Nanobody variants against a DUF1499 domain-containing protein

The target is a DUF1499 domain-containing protein from Parvibaculaceae: MARSKAIKTGTPALDFTKLKLKGSPNEYLVAPEDLCKNAVPHLPADVYDVSANDLRDAVMHVVSHQSRVELDGMDEAAMAFEFVHYSAVLNFKDMISIRVLPVGTKQATIAIYSRSKTGYYDFGVNKNRIEAWLEELEGEVIR

The starting nanobody, numbered sequentially like the target: QVQLQESGGGLVQPGGSLRLSCAASGTSASLLFYGWYRQAPGKERELVASILFSDRTKYAESVEGRFTISRDNVKNTLYLQMNSLKPEDTAMYYCRDELRNSWGQGTQVTVSS

A model of the two together, with the target as the first chain:
Amino acid sequence: MARSKAIKTGTPALDFTKLKLKGSPNEYLVAPEDLCKNAVPHLPADVYDVSANDLRDAVMHVVSHQSRVELDGMDEAAMAFEFVHYSAVLNFKDMISIRVLPVGTKQATIAIYSRSKTGYYDFGVNKNRIEAWLEELEGEVIR
Amino acid sequence: QVQLQESGGGLVQPGGSLRLSCAASGTSASLLFYGWYRQAPGKERELVASILFSDRTKYAESVEGRFTISRDNVKNTLYLQMNSLKPEDTAMYYCRDELRNSWGQGTQVTVSS
Repeated sequence: MARSKAIKTGTPALDFTKLKLKGSPNEYLVAPEDLCKNAVPHLPADVYDVSANDLRDAVMHVVSHQSRVELDGMDEAAMAFEFVHYSAVLNFKDMISIRVLPVGTKQATIAIYSRSKTGYYDFGVNKNRIEAWLEELEGEVIR
Repeated sequence: QVQLQESGGGLVQPGGSLRLSCAASGTSASLLFYGWYRQAPGKERELVASILFSDRTKYAESVEGRFTISRDNVKNTLYLQMNSLKPEDTAMYYCRDELRNSWGQGTQVTVSS
């Protein structure tokens, strides 16, 4: 079966090497130690004993089950994805940027940055989202 | 936003076959992570089959071995080949763009003597 071409669409993928944190409580960044040249992650990313293709599929499966989350852009070759979460009441938007990276040929890691588009306080929403998604990802990868 | 249109449903006898199609359209339409779901009267909507970026497929236990999901990215069409159909397969079948959270309107499959 012929493979489709790699796709770039929608909102350009976040470049984690250039990312600078806002410094406000309404953002949360998990990333591998050396990826973010201009930001210090709130939590270092784990390394998973699966290929980058398998990790991408697992994290996309986790995201596909989240309420009010939609893909807003991607760079398929870079395994980089942009999502938007819309709140139920006031239509507030959080942006979630995800990048999957190989670690050699048999392992992979993830960078994920969740932040509110407006405002200052998020009452832990962005941190809680990432922590919940990573918990689900652990279960998805082990299976 | 992606727009999805299912087709191929109908009435079929037990043991028969149907092929469902889901045509995707819209800016940036790509069949990267898609699924087929079904909902029988009085039941919750359930996943039937999914196909991921890597062409890896997953199936509900109740349909494994009988149903095959596939896609044609030139035609932007998702397929569900349903063989050895049983009365319990009777439901409205929907396709979903899993990452854009877009649903089609569904196509009815009825398996009855």

All structures and binding outcomes here are computed predictions, and none has been measured.

Binder R100, in CDR3, rests against target L71. What follows from swapping R to T at position 100? The result is a large predicted loss, and the starting design remains the baseline. The mutant has no reliably modelled placement; threonine may lack the reach or positive charge that suits this site.

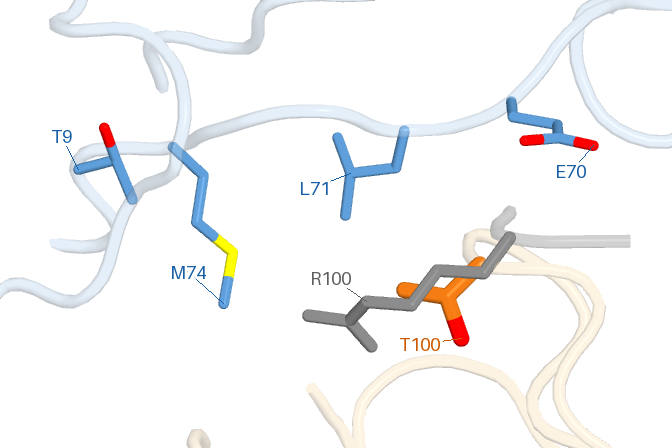
R to T at position 100 near target T9, E70, L71 and M74, with the old side chain gray, the new one orange and target residues blue. Dashes in these pictures mark polar contacts in a single prediction; the text follows the consensus of the predictions, so the two can differ.

In CDR2, binder S54 hydrogen-bonds to target D57. How does S to A at position 54 fare? The modelled interface deteriorates sharply, so the swap is dropped. No dependable pose emerges, plausibly because alanine has no hydroxyl to offer the aspartate.

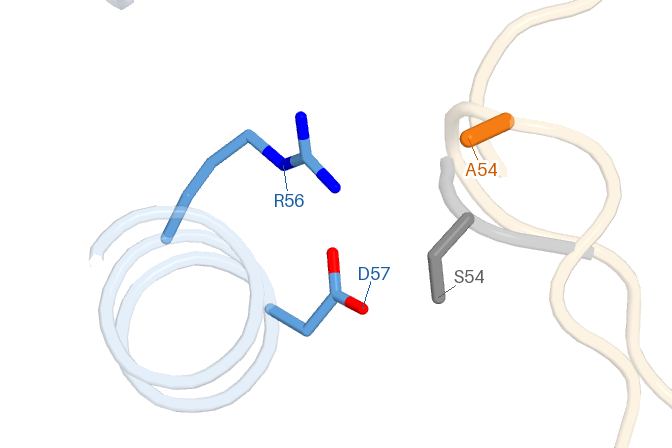
S to A at position 54, beside target R56 and D57.

What if a mutant combines S to H at position 30, L to T at 52, E to D at 98 and N to K at 101? Binder L52 lies against target D57, while S30, E98 and N101 only graze target I7, S64 and V69, respectively. This brings a predicted gain and becomes the baseline. H30 hydrogen-bonds to target R3 and leans on I7, T52 hydrogen-bonds to target D57, and D98 stays marginal. K101 lies along target S64 and E70 and bonds to the backbone of Q66 and V69. Elsewhere, binder S54 gains a bond to target R56, while binder R96 loses its bond to the backbone of target S64. The added polar pairings probably help, but no single swap can take the credit.

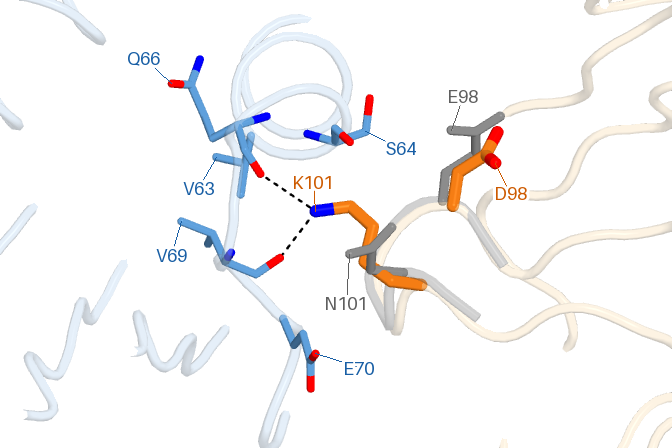
N to K at position 101 and E to D at 98, with target V63, S64, Q66, V69 and E70.

On this baseline, binder R100 still meets target L71. What does R to T at position 100 do here? It gives a predicted loss and is set aside. Threonine keeps the L71 contact, so contacts alone do not explain the result; length or charge may matter.

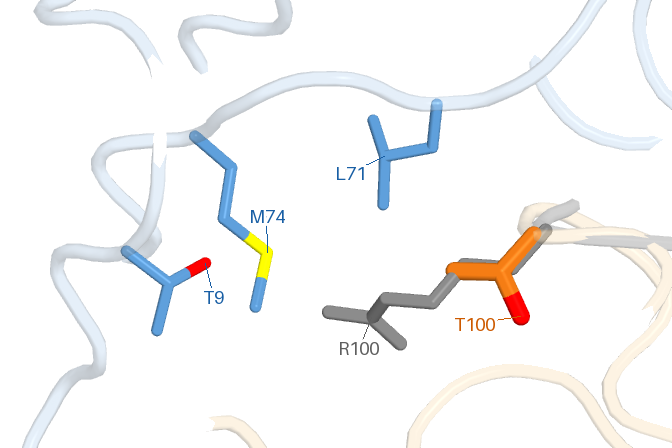
R to T at position 100, near target T9, L71 and M74.

Binder F53, in CDR2, nestles against target R56, M60 and F81. What comes of F to V at position 53? The modelled interface deteriorates, and phenylalanine stays. Valine reaches only target R56, suggesting that it is too small to cover the hydrophobic M60 and F81.

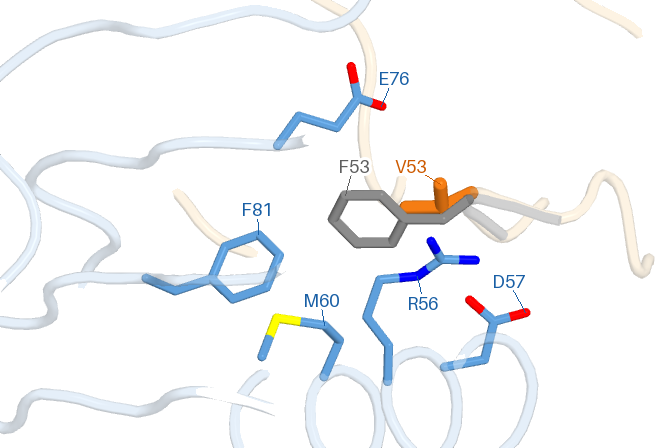
F to V at position 53, with target R56, D57, M60, E76 and F81.

How does a mutant fare with L to A at position 32, T to V at 52, R to K at 56 and D to F at 98? Binder L32 has no stable contact, T52 hydrogen-bonds to target D57, binder R56 forms a salt bridge with target D54, and D98 brushes target S64. The prediction is essentially unchanged, and the baseline stands. K56 preserves the salt bridge, V52 touches target D57 without bonding, and A32 and F98 engage little or nothing. Binder H30 gains target M74 while binder L99 loses target F83, so small effects may cancel.

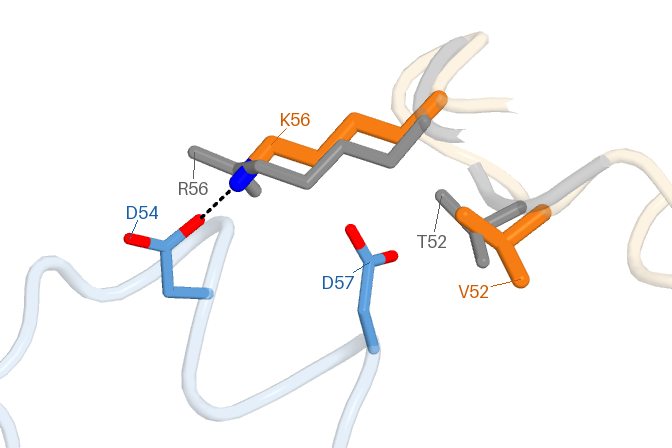
R to K at position 56 and T to V at 52, with target D54 and D57.

Binder Y34, in CDR1, has no lasting contact with the target. What is the effect of Y to V at position 34? The modelled interface improves, making this mutant the baseline. Valine does not engage the target either, but binder H30 now hydrogen-bonds to target S4, which binder V74 also touches. The benefit is presumably indirect, perhaps from how the loop settles.

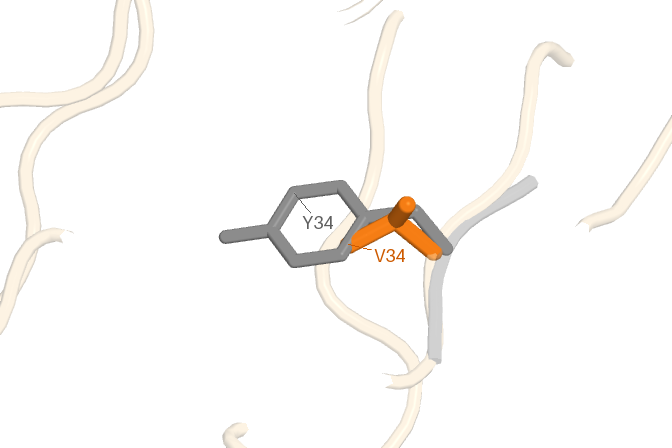
Y to V at position 34, with no target residue close enough to be drawn.

Binder H30 now hydrogen-bonds to target S4 and E76 and sits against S4 and I7. What happens with H to L at position 30? Predicted binding holds about level, and histidine is retained. Leucine keeps only target I7, while binder F53 picks up target M74. The histidine's hydrogen bonds therefore seem dispensable.

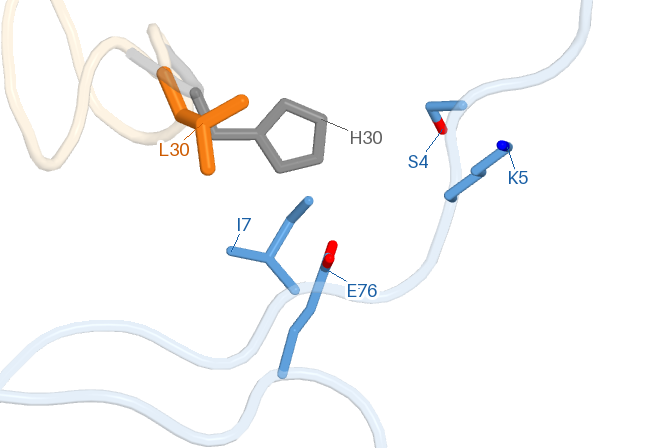
H to L at position 30, with target S4, K5, I7 and E76.

What about S to E at position 28, T to N at 52, F to G at 53 and S to D at 54? Binder S28 hydrogen-bonds to target T9, T52 to target D57, and S54 to target R56 and D57, while F53 covers target R56, M60 and F81. A large predicted loss rules this mutant out. It cannot be placed on the target with confidence. Removing the aromatic ring and putting a negative charge beside target D57 are plausible causes, though their effects cannot be separated.

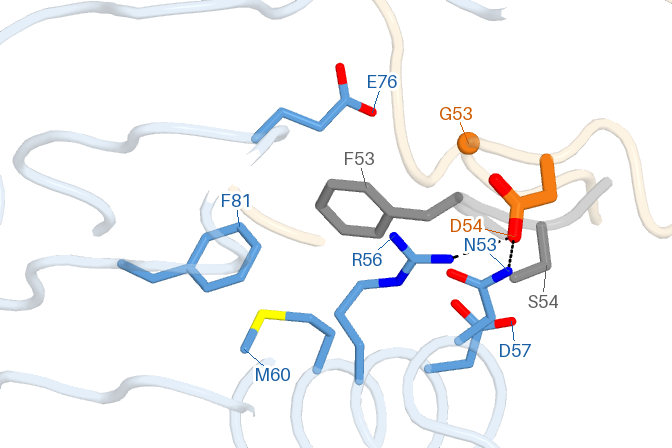
S to D at position 54 and F to G at 53, with target N53, R56, D57, M60, E76 and F81.

Binder S54 bonds to target R56 and D57. Where does S to G at position 54 lead? It leads to a predicted loss, so serine remains. Glycine bonds to target D57 through its backbone, but the link to target R56 disappears. Together with the alanine mutant, this suggests that the hydroxyl matters.

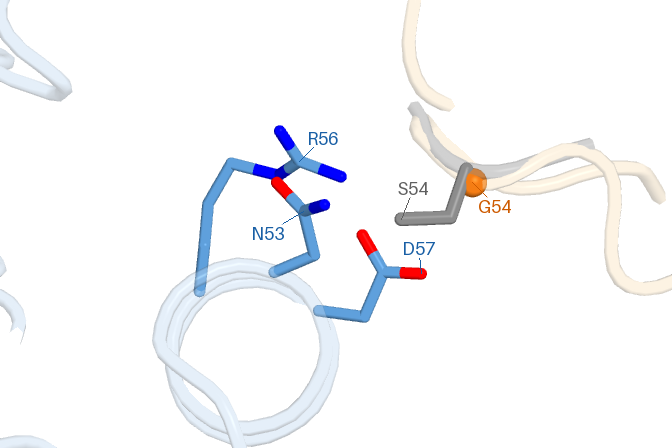
S to G at position 54, with target N53, R56 and D57.

With binder R100 lying against target L71, what does R to K at position 100 bring? There is a predicted gain, and lysine joins the baseline. It keeps the L71 contact. Binder L32 gains target I7, F53 gains target M74 and framework N73 gains target R3, although binder H30 loses its hydrogen bonds. Lysine retains the length and charge that threonine lacks, and its slimmer tip may let the binder seat better.

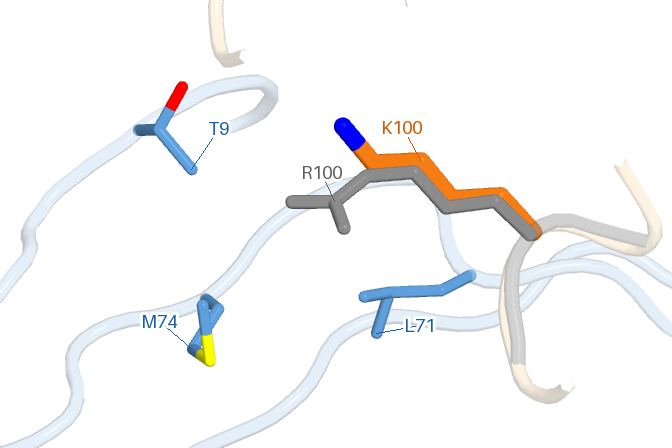
R to K at position 100, near target T9, L71 and M74.

Binder L99, in CDR3, fits among target M60, S64, L71 and F83, and its backbone hydrogen-bonds to that of L71. How does the design respond to L to P at position 99? The modelled interface deteriorates severely, and the swap is discarded. No trustworthy pose is found. Proline lacks a backbone NH and leucine's reach, so it may disrupt both the backbone pairing and the hydrophobic fit.

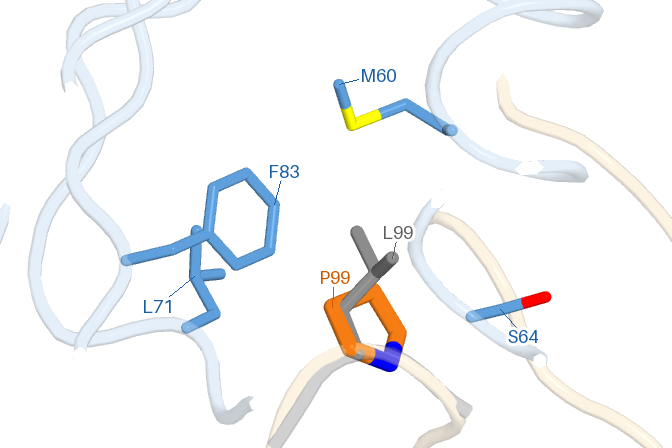
L to P at position 99, laid onto the earlier design's pose, with target M60, S64, L71 and F83.

What results from S to I at position 28, K to N at 58, K to T at 100 and K to R at 101? Binder S28 bonds to target T9, K58 skims target H61 and E140, and K100 touches target L71. K101 lies along target S64 and E70 and bonds to the backbone of Q66 and V69. The predicted loss is large, leaving the baseline in place. I28 touches target T9 and D72 without the hydrogen bond, N58 makes no steady contact, and T100 keeps target L71. R101 retains the backbone bonds but leaves target S64 and E70. Threonine at 100 is a suspect from the earlier mutants, but the other swaps may contribute.

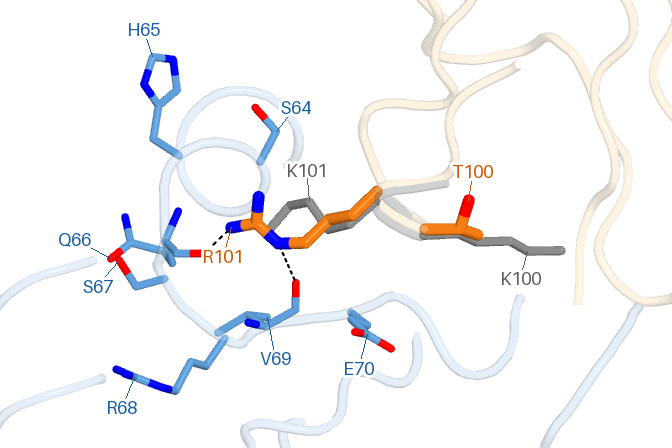
K to R at position 101 and K to T at 100, with the target stretch from S64 to E70.

Binder T52 touches and hydrogen-bonds to target D57. What is expected from T to F at position 52? A predicted loss follows, and threonine is kept. The ring contacts target D57 and H61 but cannot make that bond, and binder S54 loses its bond to target R56. Since valine was tolerated in a combined mutant, bulk may matter more than the missing hydroxyl.

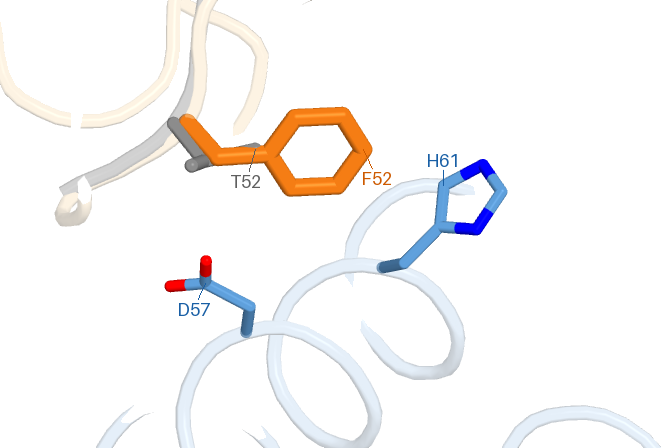
T to F at position 52, with target D57 and H61.

How do S to I at position 28, H to R at 30, F to L at 33 and K to T at 100 fare together? Binder S28 bonds to target T9, H30 meets target I7, F33 covers target M60 and H61, and K100 touches target L71. The modelled interface deteriorates greatly, and the baseline is unchanged. The pose shifts: I28 moves to target L71 and D72, R30 forms a salt bridge with target E76, and T100 only grazes target E70 and L71. Binder L33 and F53 both lose target M60. The new salt bridge apparently cannot offset the disturbed hydrophobic contacts, though no one swap can be blamed.

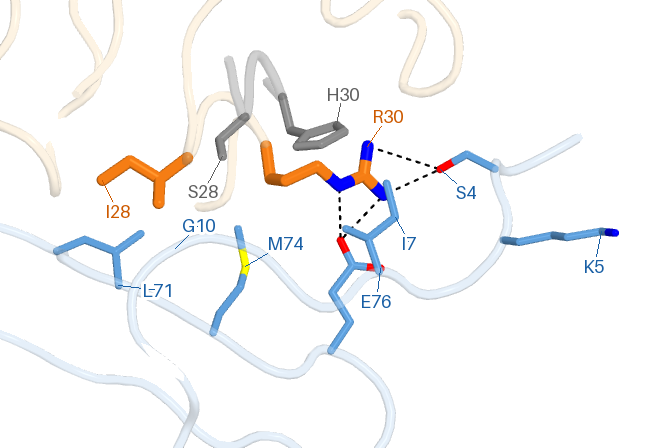
S to I at position 28 and H to R at 30, with target S4, K5, I7, G10, L71, M74 and E76.

The best design overall carries H30, V34, T52, D98, K100 and K101, giving a confidently modelled interface and a large predicted gain over the start. Its sequence is: QVQLQESGGGLVQPGGSLRLSCAASGTSAHLLFVGWYRQAPGKERELVASITFSDRTKYAESVEGRFTISRDNVKNTLYLQMNSLKPEDTAMYYCRDDLKKSWGQGTQVTVSS

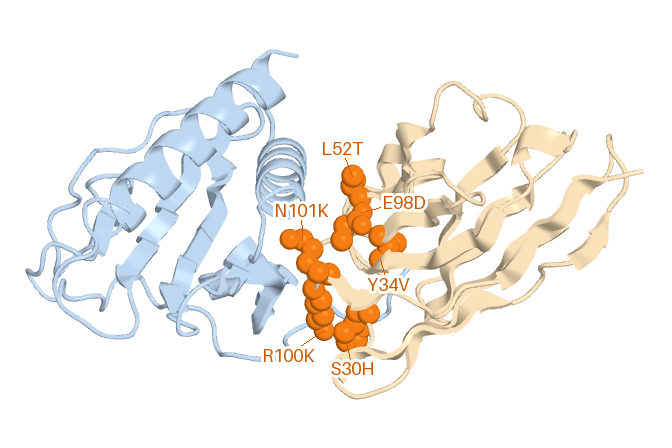
The whole final complex, with the target pale blue, the binder pale orange and side chains that differ from the start as orange spheres.

The predictions favor a binder that covers the target's hydrophobic M60, L71, F81 and F83, using a large ring at position 53 and leucine at 99, supported by F33. Beside target R56 and D57, they favor serine at 54 and a compact residue such as threonine at 52. Position 100 does best with a long, positive side chain, lysine ahead of arginine, and position 34 with valine rather than tyrosine. The binder's S28 bond to target T9, R56 salt bridge to target D54 and K101 bonds to the target backbone complete the interface, though none is tested alone. Position 30 accepts histidine or leucine against target I7. The swaps to avoid, on these predictions, are proline at 99, threonine at 100, a bulky ring at 52, a small residue at 53 and any that removes the hydroxyl at 54.